The target was a Spaetzle domain-containing protein from the pond snail Lymnaea stagnalis, and its sequence may represent a single domain. The site combined strands and loops, with exposed backbone and hydrophobic side chains bordered by charged residues.

Target sequence: MECCPSETHYIHPRAGISRGGWLLEIYRDERTMQKFYQTACKDDVRDQPCHYIKHEYQPASRCVQRFSYVYAFVRFFNVSENFRLDYIRVKSSCSCELDLTLQDEIELH

Starting nanobody (VHH): QVQLVETGGGLVQAGGSLRLSCAASGSTSNIDAMGWFRQAPGKEREFVATIGGYDGGTYYADSVKGRFTISRDNGKNMVYLQMHSLKPEDTAIYYCAALGDDEDDEGDSSLYWGQGTQVTVSS

Co-folded model of the target and the binder:
């Protein structure tokens, strides 16, 4: 039983997002596909109230998609550049977050 | 699957302005980023601008910085490229792109492209 159910699987992305927010092309050919483990909130869970917490806190809670960065062989889409190692963003977990400001607003009503 | 449709291209005099629009439809939840690329005749496709789907951060190629502005309409899956101070060198087919997080059997991320809209800047 999980407060924020998630799924973990390999992905083989063609593009990724750098630490600076740039869209990067991920190297791929017929023999080589870069793959990564990714843990994503289930679609019906992301941004919804968390399960299995006290009822009074549920309206102030939500399941948040978390990210991490991993090295990949990438380049800018400006194709005159050689590929190089750089960080790309991957989905790493789904966790419950409480917004105490929102909780205060709910309780006042 | 995500479908992207660009509009707003056309002919404009140097120094003029245009606003490009890109509408995303289909399975549009979890789009990580959207952006614009362009391709002039005889050249490779080049990056123009991106806007992040989660943080709203904007990023620009040096050649357009200060002249172009990318923005997103929350709730409509629309991305815009406002272009000012256009130069003949900006003449190209402009493509919208989206990095989607599609659920498939293998969990592949997908990169989607529109069909492009022509921008022509005359002297």
């Amino acid at each position: 039983m999980e407060c924020c159910p998630s799924e973990t699987h390999y992905i083989h992305p063609r593009a990724g997002i750098s630490r600076g927010g740039w869209l990067l092309e991920i190297y791929r050919d017929e023999r080589t596909m870069q793959k990564f483990y990714q843990t994503a909130c289930k679609d019906d869970v992301r941004d919804q109230p968390c399960h299995y917490i006290k009822h009074e806190y549920q309206p102030a809670s939500r399941c948040v998609q978390r990210f991490s960065y991993v090295y990949a062989f990438v380049r800018f889409f400006n194709v005159s550049e050689n590929f190089r190692l750089d960080y790309i963003r991957v989905k790493s977990s789904c966790s419950c977050e409480l917004d105490l400001t929102l909780q205060d607003e709910i309780e006042l009503h | 699957q995500v479908q992207l449709v660009e509009t707003g291209g056309g002919l404009v005099q140097a120094g003029g302005s245009l606003r490009l629009s890109c509408a995303a439809s289909g399975s549009t939840s979890n789009i990580d980023a959207m952006g614009w690329f362009r391709q002039a005749p005889g050249k490779e496709r080049e990056f123009v601008a991106t806007i992040g789907g989660y943080d709203g951060g904007t990023y620009y190629a040096d050649s357009v910085k200060g002249r172009f502005t990318i923005s997103r309409d929350n709730g409509k899956n629309m991305v815009y490229l406002q272009m000012h101070s256009l130069k003949p060198e900006d003449t190209a087919i402009y493509y919208c792109a989206a990095l989607g997080d599609d659920e498939d059997d293998e969990g592949d991320s997908s990169l989607y492209w529109g069909q492009g809209t022509q921008v022509t800047v005359s002297s």

All structures were predicted, and every verdict on binding was computed from them rather than measured. Numbering is sequential along each chain and follows no antibody scheme.

At the start, the binder's A33 in CDR1 and L99 and L111 in CDR3 covered a patch formed by target A15, G16, I17, L23 and F77. Framework residues F37 and F47 also met hydrophobic side chains. Each design was made from, and compared with, the best so far, called the incumbent.

Design 1 changed G to H at position 107 and L to M at position 111, and was a better predicted binder. In CDR3, glycine had only grazed target Y10 and I11, whereas histidine rested against target H9. The flexible methionine kept leucine's contacts with target A15 and F77 and also reached L23, as did binder T50. Either change could have supplied the benefit, and both were carried forward.

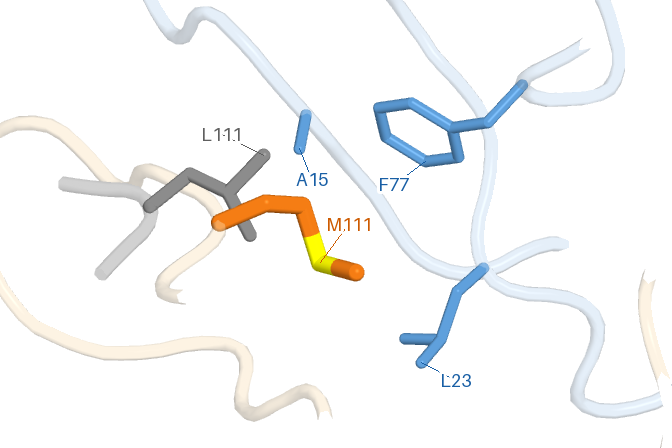
L to M at position 111 beside target A15, L23 and F77, with the old side chain gray, the new one orange and target residues blue. In every panel, a dashed line is a polar contact in that particular model; the text goes by what most predictions agree on, which may be fewer bonds.

Design 2 changed T to G at position 50 and Y to H at position 54, and predicted binding was far weaker. In the incumbent's CDR2, T50 lay against target L23 and Y54 brushed target R89. The variant could not be placed reliably, so its contacts were unknown. Removing the threonine side chain may have cost packing, but that change was not isolated.

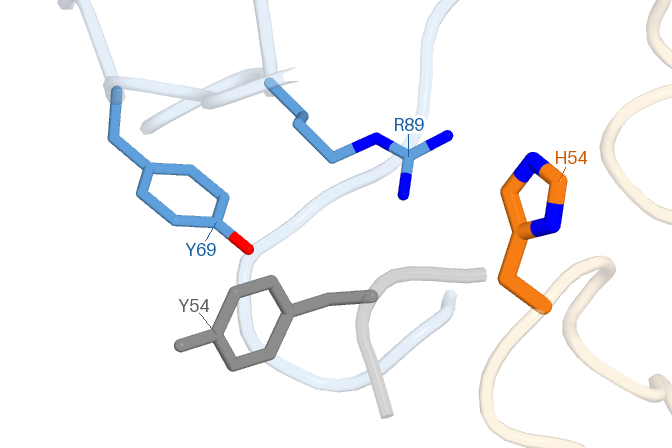
Y to H at position 54, with the variant laid onto the earlier pose near target Y69 and R89.

Design 3 combined Y to W at position 59, L to T at position 99 and H to S at position 107, and greatly underperformed in silico. Binder Y59 had touched target G20, binder H107 had met target H9, and binder L99 had spanned target A15, G16, I17 and L23. No dependable pose emerged, although a smaller, polar threonine would plausibly cover that nonpolar patch less well.

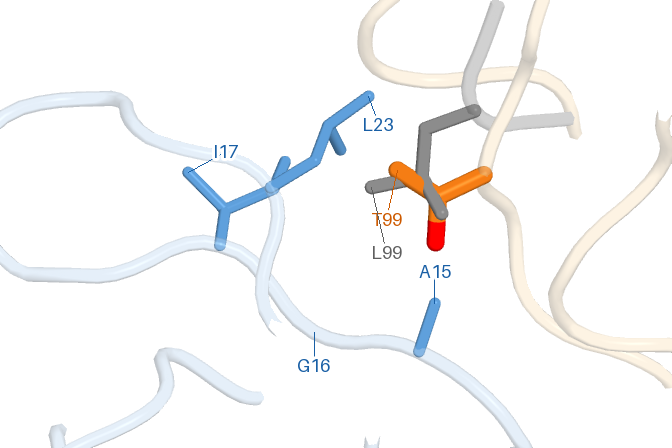
L to T at position 99, with target A15, G16, I17 and L23.

Design 4 changed G to L at position 52 and was predicted to boost binding greatly. Glycine had made no lasting contact, while leucine settled against target I17, probably burying more of its hydrophobic surface. Binder D32 also switched its salt bridge from target R89 to K91, and binder Y54 reached target Q65. This design became the incumbent.

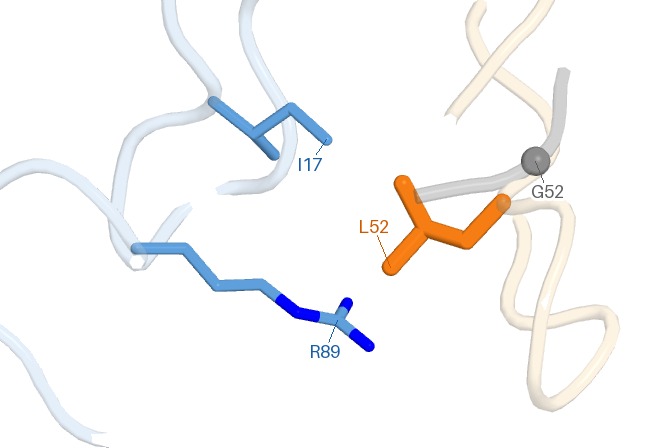
G to L at position 52, with target I17 and R89.

Design 5 changed T to V at position 50, D to S at position 55 and S to A at position 110, and was a poorer predicted binder. Valine preserved packing on target L23 but lacked the hydroxyl with which threonine had hydrogen-bonded to the backbone of target G21, one possible cause. Position 55 lost a faint contact with target R89, while A110 leaned on target R14. Binder A33, F37 and Y54 also lost packing contacts.

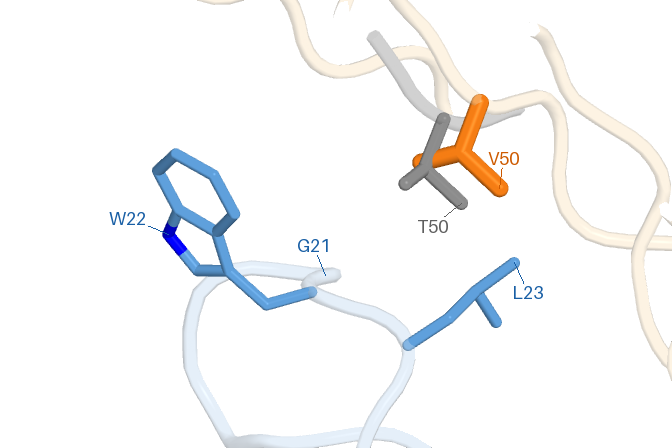
T to V at position 50, with target G21, W22 and L23.

Design 6, D to G at position 104, was predicted to be neutral. Neither residue engaged the target steadily, suggesting that this CDR3 side chain contributed little. Design 4 remained the incumbent.

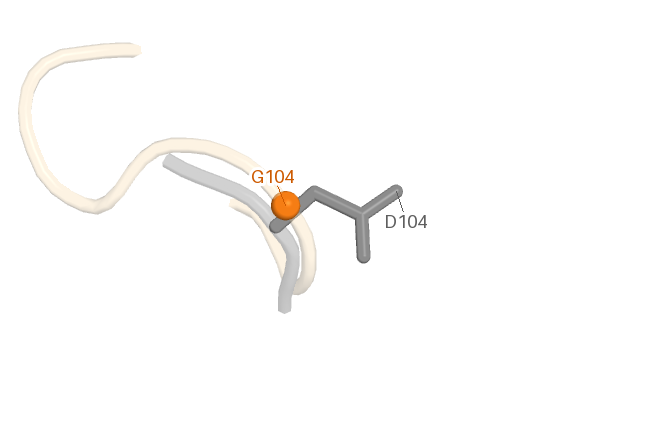
D to G at position 104, with no target residue close enough to be drawn.

Design 7 changed E to R at position 103 and S to N at position 110, leaving predicted binding about the same. Unlike glutamate, arginine found partners, forming a salt bridge with target E7 and touching H9. Asparagine went beyond serine's light contact to meet target P13 and hydrogen-bond to the backbone of R14 and A15. Losses may have offset these gains, including the salt bridge from binder D102 to target R14 and packing by binder H107 and D108.

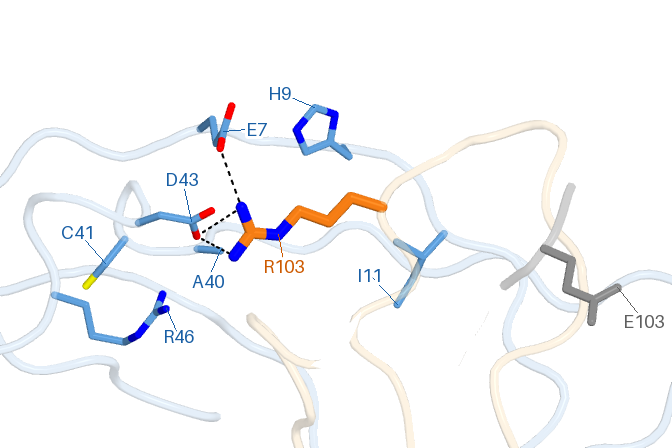
E to R at position 103, with the old binder laid onto the new pose near target E7, H9 and D43.

Design 8 paired T to I at position 50 with L to M at position 99 and was predicted to be deleterious. Methionine retained leucine's contacts with target A15, G16 and I17. Isoleucine, like valine before it, kept target L23 but gave up the hydrogen bond to G21. Binder A33 and F37 again lost packing, despite a new salt bridge from binder D55 to target R89. The repeated pattern suggested a role for the threonine hydroxyl without isolating it.

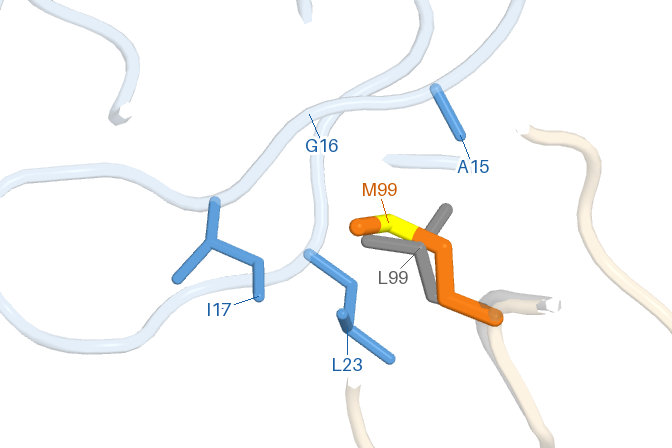
L to M at position 99, with target A15, G16, I17 and L23.

Design 9 changed S to Y at position 109 and S to N at position 110, and roughly matched the incumbent in silico. Tyrosine kept the backbone hydrogen bond with target R14 and lost the bond to A15, while adding packing on P13 and hydrogen bonds to Q38 and K91. Asparagine lay against target R14. The richer contacts did not explain the unchanged outcome, and neither change was kept.

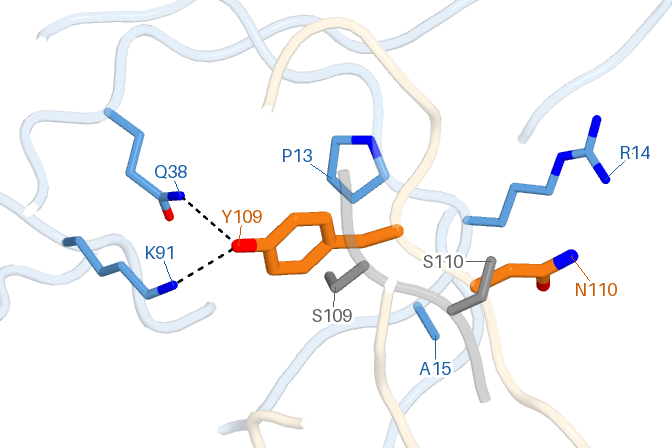
S to Y at position 109 and S to N at position 110, with target P13, R14, A15, Q38 and K91.

Design 10, L to D at position 99, was predicted to diminish binding. Leucine had covered target A15, G16 and I17, but aspartate scarcely reached I17. Binder F37 and T50 lost packing, and binder D32 moved its salt bridge back to target R89. This single change suggested that a short, charged side chain, which is costly to strip of water, suited the nonpolar patch poorly.

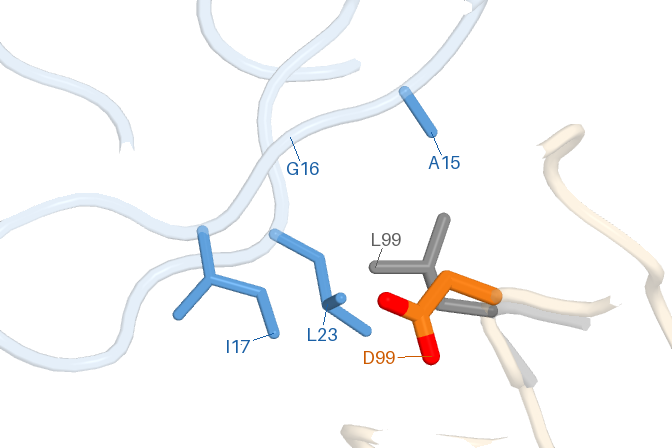
L to D at position 99, with target A15, G16, I17 and L23.

Design 11 changed L to Y at position 99, D to S at position 102 and S to F at position 109, and predicted binding was weaker. Y99 kept leucine's contacts, reached target L23 and hydrogen-bonded to the backbone of A15, while F109 covered target I11 and P13. However, S102 gave up the salt bridge to target R14, and binder T50 came away from target L23. Those losses, or the strain of fitting larger rings, may have outweighed the gains.

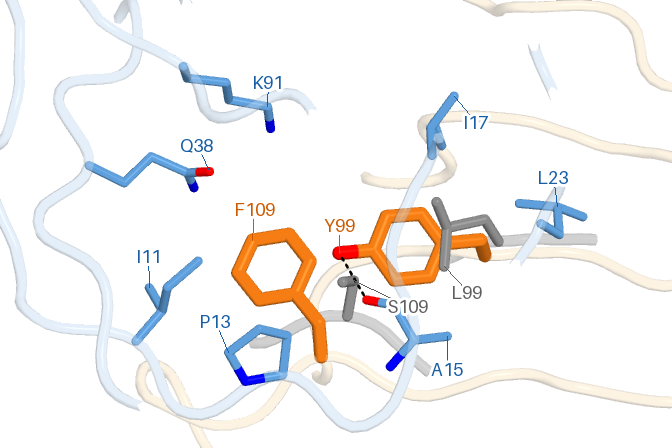
L to Y at position 99 and S to F at position 109, with target I11, P13, A15, I17 and L23.

Design 12 changed D to H at position 32, L to F at position 99 and D to S at position 102, and was a far poorer predicted binder. Phenylalanine touched the same residues as leucine. Histidine replaced the salt bridge to target K91 with a hydrogen bond and packing, and serine again forfeited the bridge to target R14. Removing acidic partners from this basic border was a plausible cause, although the ring at position 99 could have shared the blame.

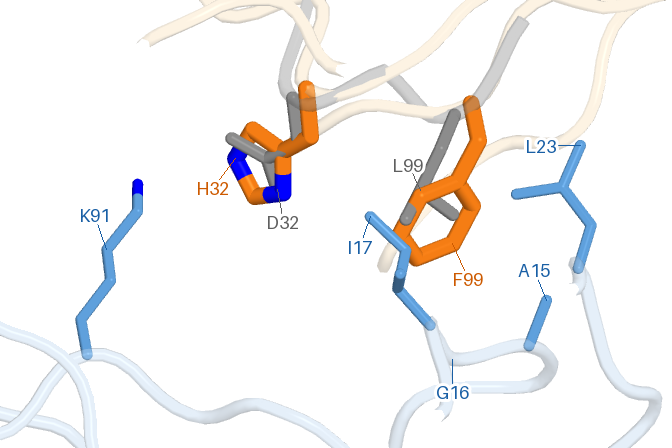
L to F at position 99 and D to H at position 32, with target A15, G16, I17, L23 and K91.

Design 13 combined D to T at position 55, Y to D at position 59 and L to R at position 99, and was predicted to be strongly deleterious. Binder D55 had only skimmed target R89, but binder Y59 had covered target G20 and G21, and L99 had occupied the hydrophobic patch. Placing charges at both packing positions may have disrupted the interface, though there was no trustworthy pose to confirm this.

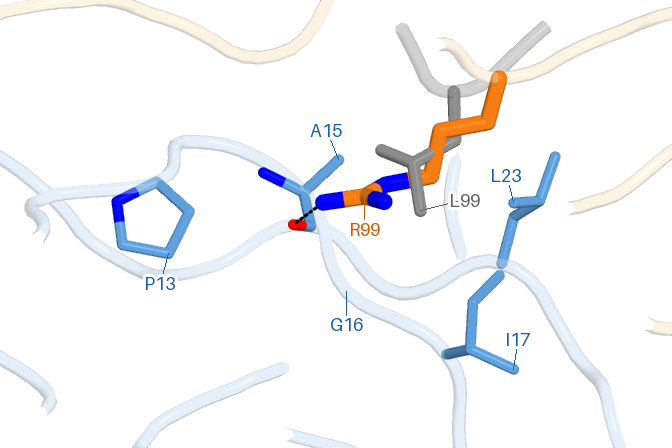
L to R at position 99, with target P13, A15, G16, I17 and L23.

Design 14 changed L to R at position 52, Y to K at position 59 and S to I at position 110, and was predicted to be neutral. Arginine traded packing on target I17 for packing and a backbone hydrogen bond at G21. Lysine bonded to the backbone of target G20 and lay along G21 and W22, while isoleucine met target R14. Long side chains with hydrogen-bond donors apparently suited this exposed backbone, perhaps compensating for lost contacts. Design 4 remained the incumbent.

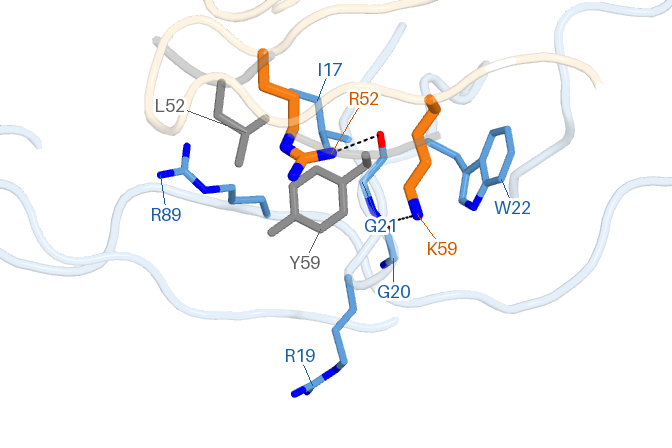
Y to K at position 59 and L to R at position 52, with target I17, G20, G21 and W22.

Design 15 changed E to R at position 103, D to T at position 108 and S to Y at position 109, and outperformed the incumbent in silico. Previously unengaged, position 103 formed a salt bridge with target D43. Y109 covered target I11 and P13, paired with the backbone of R14 and A15, and hydrogen-bonded to Q38 and K91. T108 made lighter contact than aspartate had, but binder H107 gained packing on target I11 and backbone pairing with H12. Because R103 and Y109 had each appeared in neutral designs, the benefit may have come from T108 or from the combination. All three were carried forward.

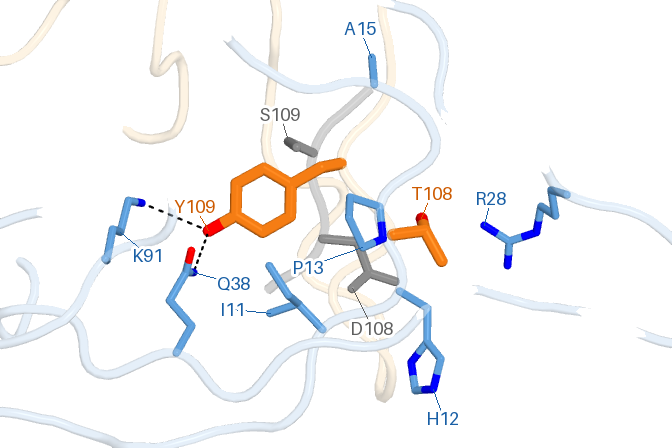
S to Y at position 109 and D to T at position 108, with target I11, H12, P13, Q38 and K91.

Design 16, L to V at position 52, left predicted binding essentially unchanged. Valine rested on target I17 as leucine had, so a smaller branched side chain seemed sufficient. Leucine was retained.

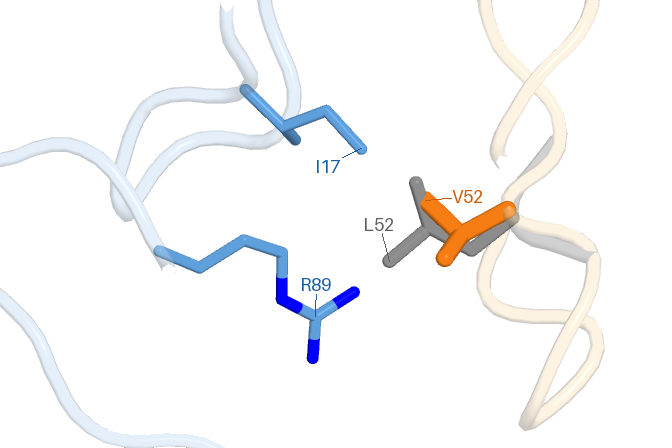
L to V at position 52, with target I17 and R89.

Design 15 was the best overall, a far better predicted binder than the start, with a confidently modelled interface. It carried H107 and M111 from design 1, L52 from design 4, and its own R103, T108 and Y109.

Final sequence: QVQLVETGGGLVQAGGSLRLSCAASGSTSNIDAMGWFRQAPGKEREFVATILGYDGGTYYADSVKGRFTISRDNGKNMVYLQMHSLKPEDTAIYYCAALGDDRDDEHTYSMYWGQGTQVTVSS

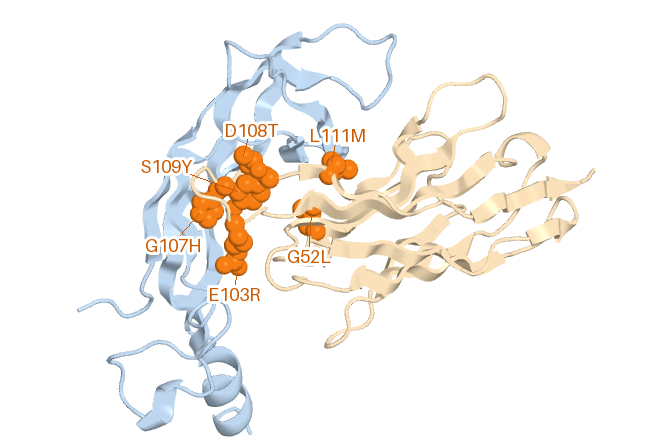
The whole final complex, with the target pale blue, the binder pale orange and side chains that differ from the start as orange spheres.

The predictions favored hydrophobic cover over target A15, I17, L23 and F77, supplied by binder A33, F37, L52, L99, M111 and W113, with binder F47 on target W22. The clearest gain came from replacing glycine with leucine at position 52, where valine served about as well and arginine was tolerated alongside other changes. Around this core, the favored binder offered T50 to the backbone of target G21, D32 to target K91 and R103 to target D43. Its CDR3 paired with the target backbone at H12, R14 and A15, while Y54 and Y109 combined aromatic packing with hydrogen bonds.

The predictions argued against replacing binder L99 or T50, since every design that did so fared worse, although only aspartate at position 99 was tested alone. They also suggested caution in removing the acidic partners of target K91 and R14 together. Extra contacts at the rim were often not enough, and the preferred binder added them while keeping the hydrophobic core covered.